User: How can a nanobody grip a site where greasy side chains sit among exposed backbone groups and charged residues? My target is a transcriptional regulator from Moraxella, or possibly one domain of it.

Target: MSQRKAIFDYLMTGQTLDNQKAYKLFNMFCLPQRVSDLRLIYGIPVQSCLINLPNGKRFSSYWLERDYIAKVKAGEIESVWGANLATP

Starting nanobody: QVQLVESGGGLVQAGGSLRLSCAASGSTLSNYNVGWYRQAPGKQREVVATSLSNGGTYYADSVKGRFTISRDNDKNTVDLQMNNLKPEDTADYYCRAFRLSRGIELEYYWGQGTQVTVSS

Backbone model:
């Protein structure tokens, strides 16, 4: 399973992802690049928010909107990884 | 609504070349990202190459240096030139045009696919 598919599947659970979670869950150091791949290569609408910490550090939190997740589960949006291409 | 039609697939010997073409009707491709994807039997579909509407390109590592994606806005086509083909490149190849509106609304269209078979 690719890193892109792994991240997508996690976000489809409705949970948020950040660099710390990506490292702990997937031993991954390249989350922002993988999110950019999902957006640009696959057209997956990953949302993000910049979190400012009191110490001046910043990090991004990523998620998929509830409406998008529901549409994918209902089959209203065809999965890029699926076999549904043969049916109009 | 956009219709996509792939062409150029067929049987080719290893080391050979094929050029796939994705022709669009119903709208111009200039505002869409257009990707080529492939699916071999029993495998998950994977991205091969993407031509971004902003002019950027992406290639899967397995095809870098061998495949070239190109776009012709006058002909309203996106082509995939496949050189030095290997048996591992055997798959159904699909064209997909897509864009995100306001960052959240996905609009996408798939072609019907074209078969590429690379014999050893």
């Amino acid at each position: 399973m690719s890193q892109r598919k792994a991240i997508f599947d996690y976000l489809m659970t409705g949970q948020t992802l950040d660099n710390q979670k990506a490292y702990k869950l997937f031993n991954m150091f390249c989350l922002p690049q993988r999110v950019s791949d999902l957006r640009l290569i696959y057209g997956i609408p990953v949302q993000s928010c910049l979190i400012n910490l009191p110490n001046g550090k910043r990090f991004s939190s990523y998620w998929l909107e509830r409406d998008y997740i529901a549409k994918v589960k209902a089959g209203e949006i065809e999965s890029v990884w699926g076999a549904n291409l043969a049916t109009p | 609504q956009v219709q996509l039609v792939e062409s150029g697939g067929g049987l080719v010997q290893a080391g050979g070349s094929l050029r796939l073409s994705c022709a669009a009707s119903g709208s111009t491709l200039s505002n869409y990202n257009v990707g080529w994807y492939r699916q071999a039997p029993g495998k998950q579909r994977e991205v091969v190459a993407t031509s971004l509407s902003n002019g950027g390109t992406y290639y899967a590592d397995s095809v870098k240096g061998r495949f070239t994606i190109s776009r012709d806005n006058d002909k309203n086509t996106v082509d995939l030139q496949m050189n030095n083909l290997k048996p591992e490149d055997t798959a159904d190849y699909y064209c997909r045009a897509f864009r995100l509106s306001r960052g959240i609304e996905l609009e996408y269209y798939w072609g019907q696919g074209t078969q590429v078979t690379v014999s050893s």

Advisor: It has to cover the nonpolar surface while finding partners for the polar groups it buries. Here that means a helix ending in target Leu40, Ile41 and Tyr42, the loop after it, and another loop from Glu76 to Gly82. Numbering is sequential along each chain and follows no antibody scheme. Every structure and binding outcome here is a prediction, with nothing measured.

User: The first trial changes binder tyrosine 58 to valine, in CDR2. What happens?

Advisor: It is predicted to bind far more weakly. Tyr58 hydrogen bonds to target Arg4 and rests against Arg4 and Ile41. Valine is shorter and has no hydroxyl, so it may remove support this design needs. The variant has no reliable placement, and the starting design remains the baseline.

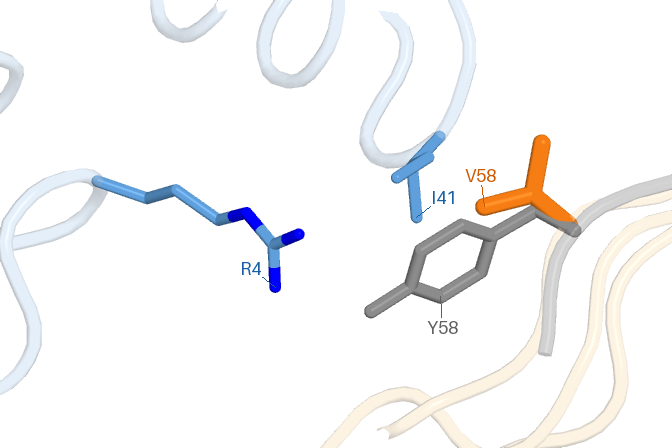
Binder tyrosine 58 to valine beside target Arg4 and Ile41, with the old side chain gray, the new one orange and target residues blue. The close-ups each come from a single predicted structure, whose polar contacts are dashed; the text goes by what most predictions agree on, which may be fewer bonds.

User: What about asparagine 33 to tyrosine, in CDR1, with tyrosine 58 to isoleucine?

Advisor: This ranks far lower. Asn33 only grazes target Leu40, and a ring there might crowd it, while isoleucine cannot replace the hydrogen bond to target Arg4. With no dependable complex, either mutation could be responsible.

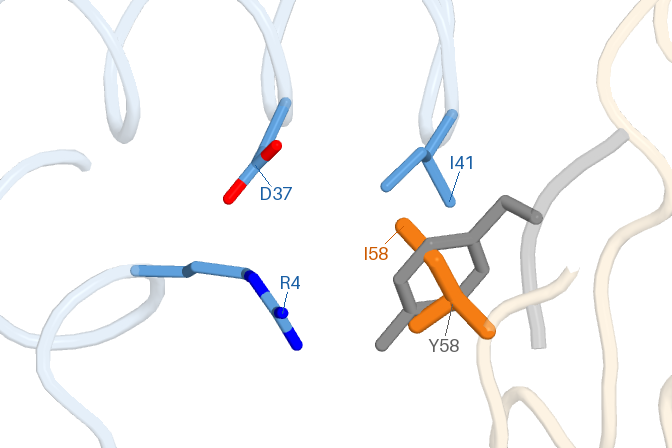
Tyrosine 58 to isoleucine, with target Arg4, Asp37 and Ile41.

User: And in CDR3, leucine 106 to tyrosine with tyrosine 108 to valine?

Advisor: The pair is predicted to impair binding severely. Leu106 lies against target Gly43, while Tyr108 covers target Ile77 and Glu78 and hydrogen bonds to the Glu78 backbone. The new contacts are uncertain, but valine probably covers less of that loop, and tyrosine may be too bulky at 106.

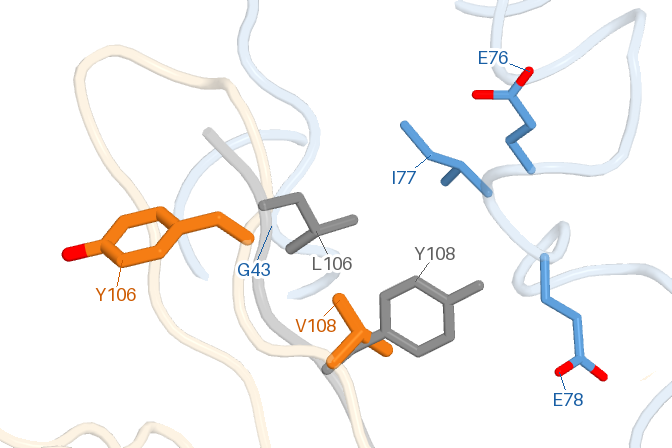
Tyrosine 108 to valine and leucine 106 to tyrosine, overlaid on the baseline pose near target Gly43, Ile77 and Glu78.

User: How do isoleucine 104 to lysine and tyrosine 108 to aspartate fare, both in CDR3?

Advisor: They rank far below the baseline. Ile104 only brushes target Pro45 and Gln47, whereas Tyr108 lies on the acidic loop. Aspartate could be repelled by target Glu76 and Glu78, although no trustworthy pose shows this and the lysine may contribute.

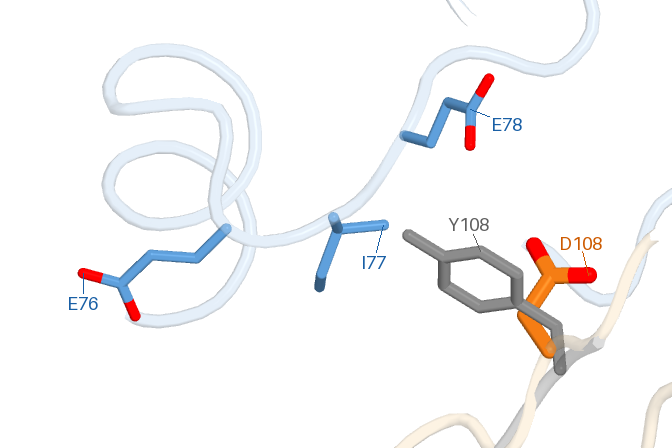
Tyrosine 108 to aspartate, overlaid on the baseline pose near target Glu76, Ile77 and Glu78.

User: What of threonine 50 to isoleucine with tyrosine 58 to lysine, in CDR2?

Advisor: Predicted binding is much weaker. Thr50 barely reaches target Ile41, and the enlarged side chain's contacts cannot be assigned. Lysine would replace the partner of target Arg4 with a like charge, a plausible penalty that this pair does not isolate.

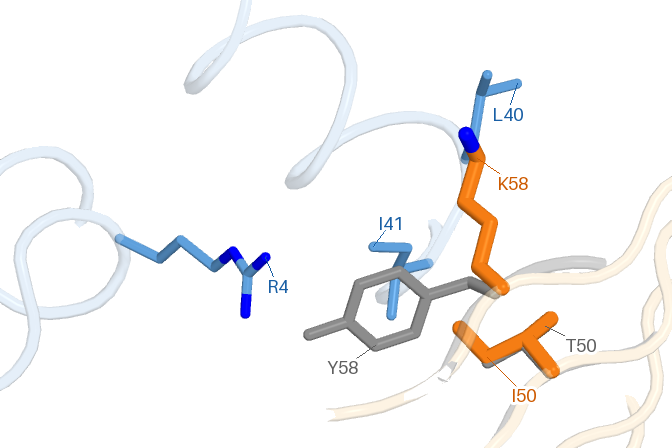
Tyrosine 58 to lysine and threonine 50 to isoleucine, overlaid on the baseline pose near target Arg4, Leu40 and Ile41.

User: What does phenylalanine 98 to threonine do, in CDR3?

Advisor: It is predicted to improve binding, and becomes the baseline. Phe98 presses against target Leu40 through Gly43, whereas Thr98 just skims Tyr42 and Gly43. Elsewhere, binder Tyr108 gains a hydrogen bond to the target's Glu76 backbone. Reduced contact does not itself explain a gain, but a small polar residue may suit the helix end better than a ring that covers backbone groups without pairing them.

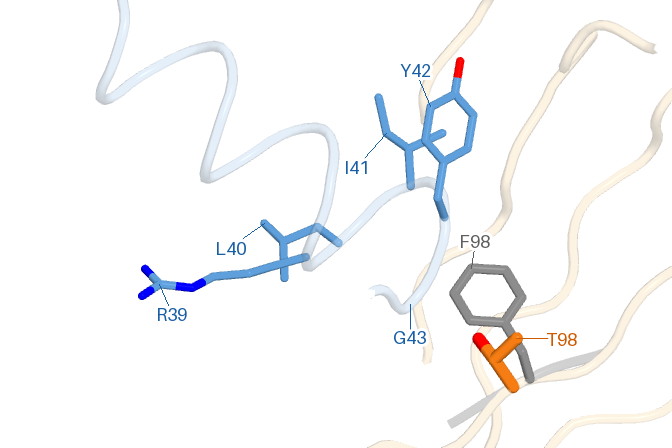
Phenylalanine 98 to threonine, with target Arg39 through Gly43.

User: With Thr98 in place, what about tyrosine 58 to valine and isoleucine 104 to arginine?

Advisor: That variant ranks far lower. It gives up the hydrogen bond to target Arg4 and puts a long, charged side chain where Ile104 now rests on target Gln47. No convincing pose emerges to help separate the effects.

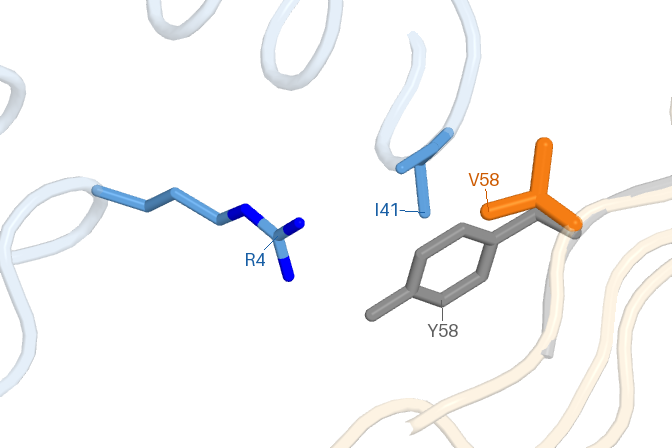
Tyrosine 58 to valine, overlaid on the baseline pose near target Arg4 and Ile41.

User: And tyrosine 58 to valine with threonine 98 to asparagine?

Advisor: This is predicted to bind far more tightly, and both mutations enter the baseline. Val58 loses target Arg4 but still touches Ile41. Where threonine made only glancing contact, Asn98 hydrogen bonds to the Ile41 backbone. The bond from binder Tyr108 to target Glu76 disappears.

This design differs from the first trial's variant only at 98, so alongside Val58, asparagine is strongly favored over phenylalanine. Its amide probably satisfies a free carbonyl at the helix end. Whether valine helps or is merely tolerated remains open.

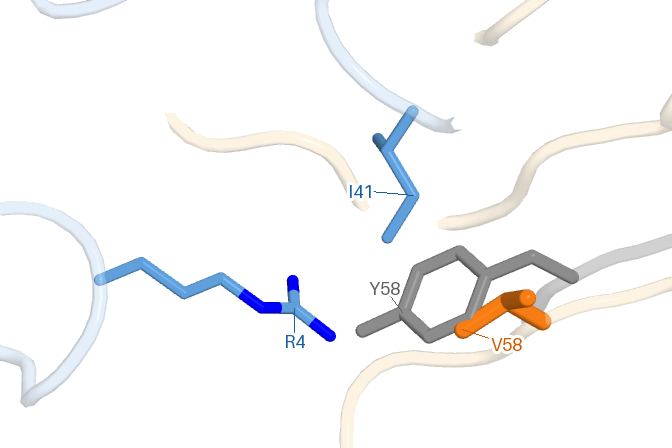
Tyrosine 58 to valine, with target Arg4 and Ile41.

User: What follows from leucine 100 to phenylalanine and leucine 106 to isoleucine, in CDR3?

Advisor: They are predicted to impair binding greatly. Both leucines sit against target Gly43, and Leu100 also meets Pro45. The replacements are still hydrophobic, yet the variant has no credible placement, suggesting that shape matters against this loop.

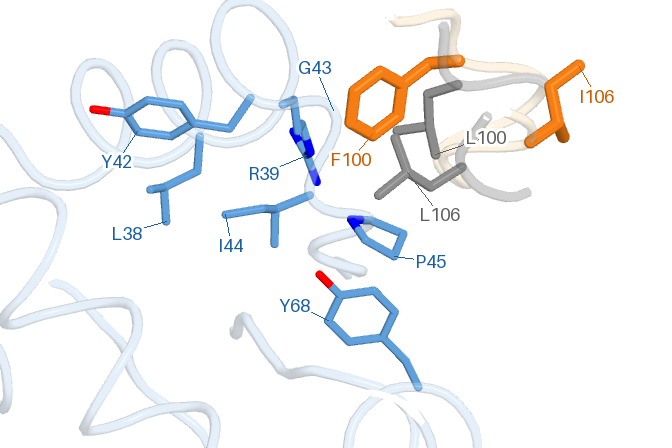
Leucine 100 to phenylalanine and leucine 106 to isoleucine, overlaid on the baseline pose near target Tyr42, Gly43 and Pro45.

User: How about arginine 96 to tryptophan, at the start of CDR3?

Advisor: Much weaker binding is predicted. Arg96 links both parts of the site, hydrogen bonding to the target's Tyr42 backbone and leaning on Val80. A rigid indole probably cannot reproduce that flexible polar reach, though its own position is uncertain.

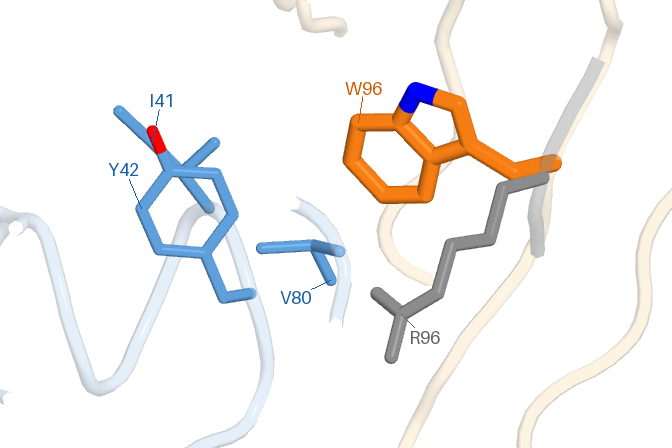
Arginine 96 to tryptophan, overlaid on the baseline pose near target Ile41, Tyr42 and Val80.

User: And threonine 50 to proline with leucine 100 to phenylalanine?

Advisor: This ranks far lower too. In the baseline, Thr50 sits against target Ile41 and Leu100 against Gly43 and Pro45. Proline may distort the binder's strand, and phenylalanine may fit the target loop poorly, but neither is tested alone and the new contacts are unresolved.

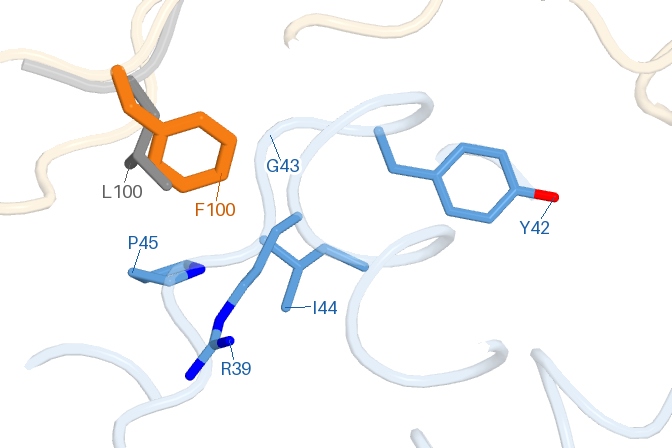
Leucine 100 to phenylalanine, overlaid on the baseline pose near target Tyr42, Gly43 and Pro45.

User: What does tyrosine 108 to asparagine do by itself?

Advisor: It is predicted to impair binding sharply. The ring that lies across target Ile77 and Glu78 is gone, and no reliable complex remains. Together with the valine and aspartate variants, this suggests that the loop needs a broad side chain here.

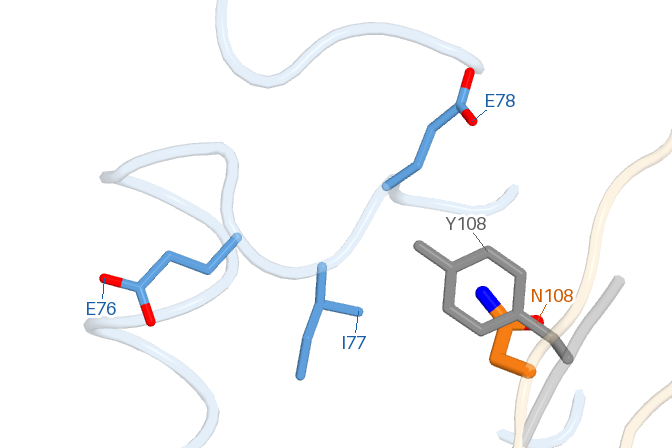
Tyrosine 108 to asparagine, with target Glu76, Ile77 and Glu78.

User: What about asparagine 33 to leucine with arginine 96 to methionine?

Advisor: The variant is predicted to bind far more weakly. In this baseline, Asn33 hydrogen bonds to the target backbone at Leu40, and Arg96 does so at Tyr42. The new pose is uncertain, but neither nonpolar side chain can donate such a bond, which probably leaves the helix end unsatisfied.

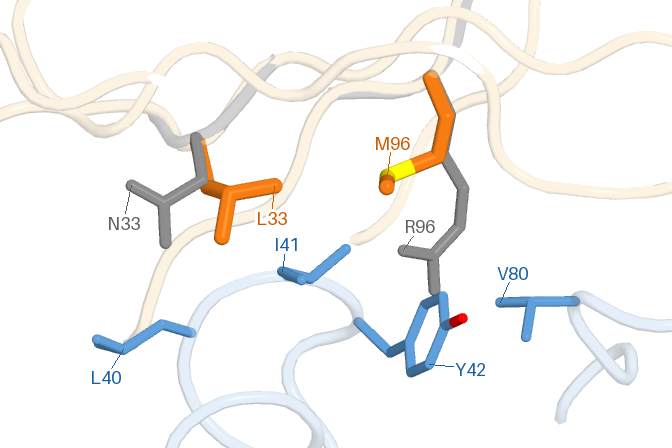
Asparagine 33 to leucine and arginine 96 to methionine, overlaid on the baseline pose near target Leu40, Tyr42 and Val80.

User: And leucine 52 to phenylalanine, in CDR2, with glycine 103 to aspartate, in CDR3?

Advisor: Together they rank far lower. Leu52 touches target Leu40, and the Gly103 backbone hydrogen bonds to target Gln47. The ring might crowd Leu40, or aspartate might disfavor a bend that glycine allows. There is no dependable pose to decide between them.

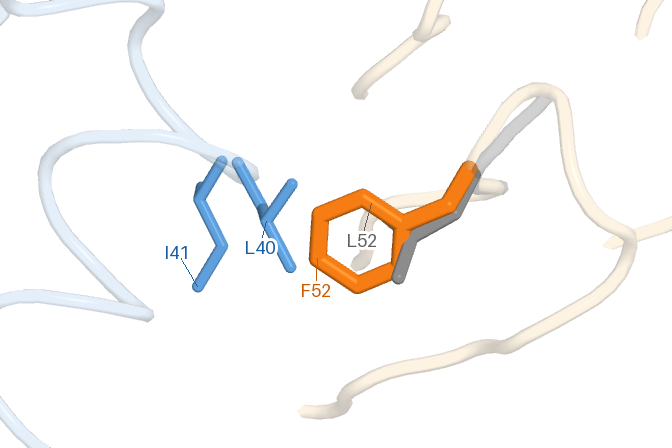
Leucine 52 to phenylalanine, overlaid on the baseline pose near target Leu40 and Ile41.

User: How does asparagine 98 to aspartate compare?

Advisor: It is predicted to impair binding heavily. Aspartate is about the same size, but cannot donate Asn98's hydrogen bond to the target's Ile41 backbone. Although its placement is unsettled, a negative charge among helix-end carbonyls is a likely liability.

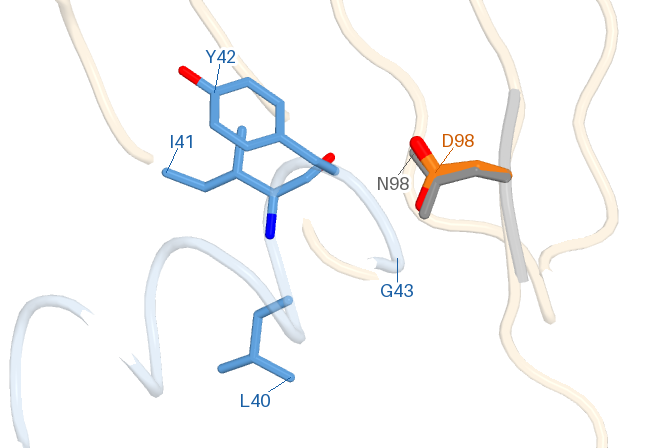
Asparagine 98 to aspartate, overlaid on the baseline pose near target Leu40 through Gly43.

User: What about asparagine 98 to phenylalanine with isoleucine 104 to glutamine?

Advisor: This ranks far below the baseline, without a reliable pose. The amide that bonds to target Ile41 is lost, while Ile104 has only faint contact with Pro45 and Gln47 to give up. Phe98 with Val58 already fares poorly in the first trial, so glutamine need not be the cause.

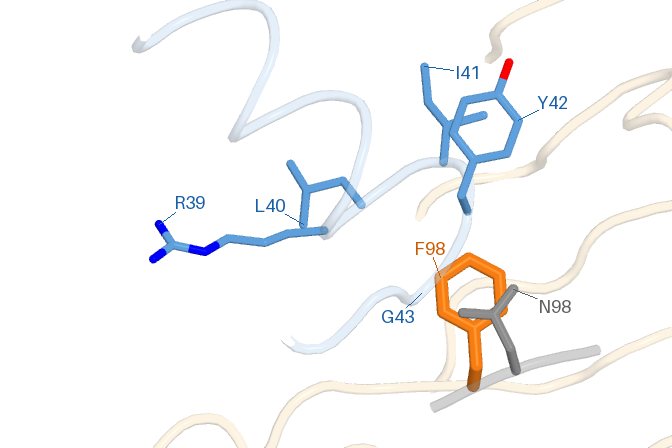
Asparagine 98 to phenylalanine, with target Arg39 through Gly43.

User: Which design is best overall?

Advisor: The one from trial eight, whose net mutations are tyrosine 58 to valine and phenylalanine 98 to asparagine. It ranks far higher than the start, and its interface is confidently predicted.

Final nanobody: QVQLVESGGGLVQAGGSLRLSCAASGSTLSNYNVGWYRQAPGKQREVVATSLSNGGTVYADSVKGRFTISRDNDKNTVDLQMNNLKPEDTADYYCRANRLSRGIELEYYWGQGTQVTVSS

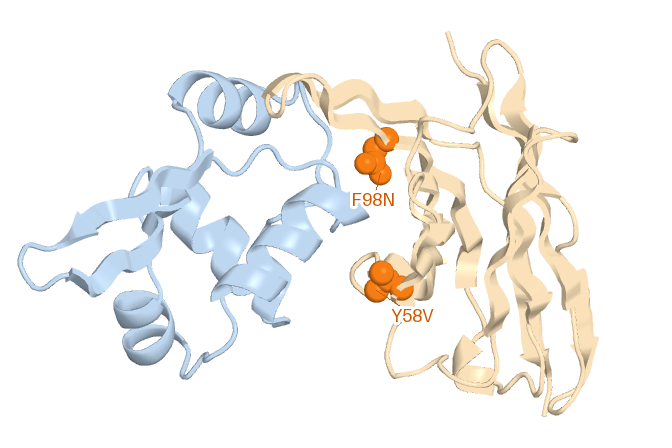
The final complex, with the target pale blue, the binder pale orange and side chains that differ from the start as orange spheres.

User: So what does this target want from a binder?

Advisor: The predictions favor hydrogen bond donors around the helix end, with binder Asn33, Asn98 and Arg96 meeting the backbone of target Leu40, Ile41 and Tyr42, respectively. Modest side chains surround them: binder Val47, Thr50, Leu52 and Val58 cover the helix, while Leu100 and Leu106 fit the following loop and Gly103 bonds to target Gln47.

The target's other loop favors a broad aromatic at binder position 108. Framework Arg45 and Trp110 also engage target Glu78 there, by a salt bridge and a hydrogen bond, though no trial tests them.

The predictions argue against a ring or negative charge at 98, nonpolar replacements at 96 and small residues at 108. Position 58 depends on its context: among these designs, losing the tyrosine ranks well only when Asn98 is present.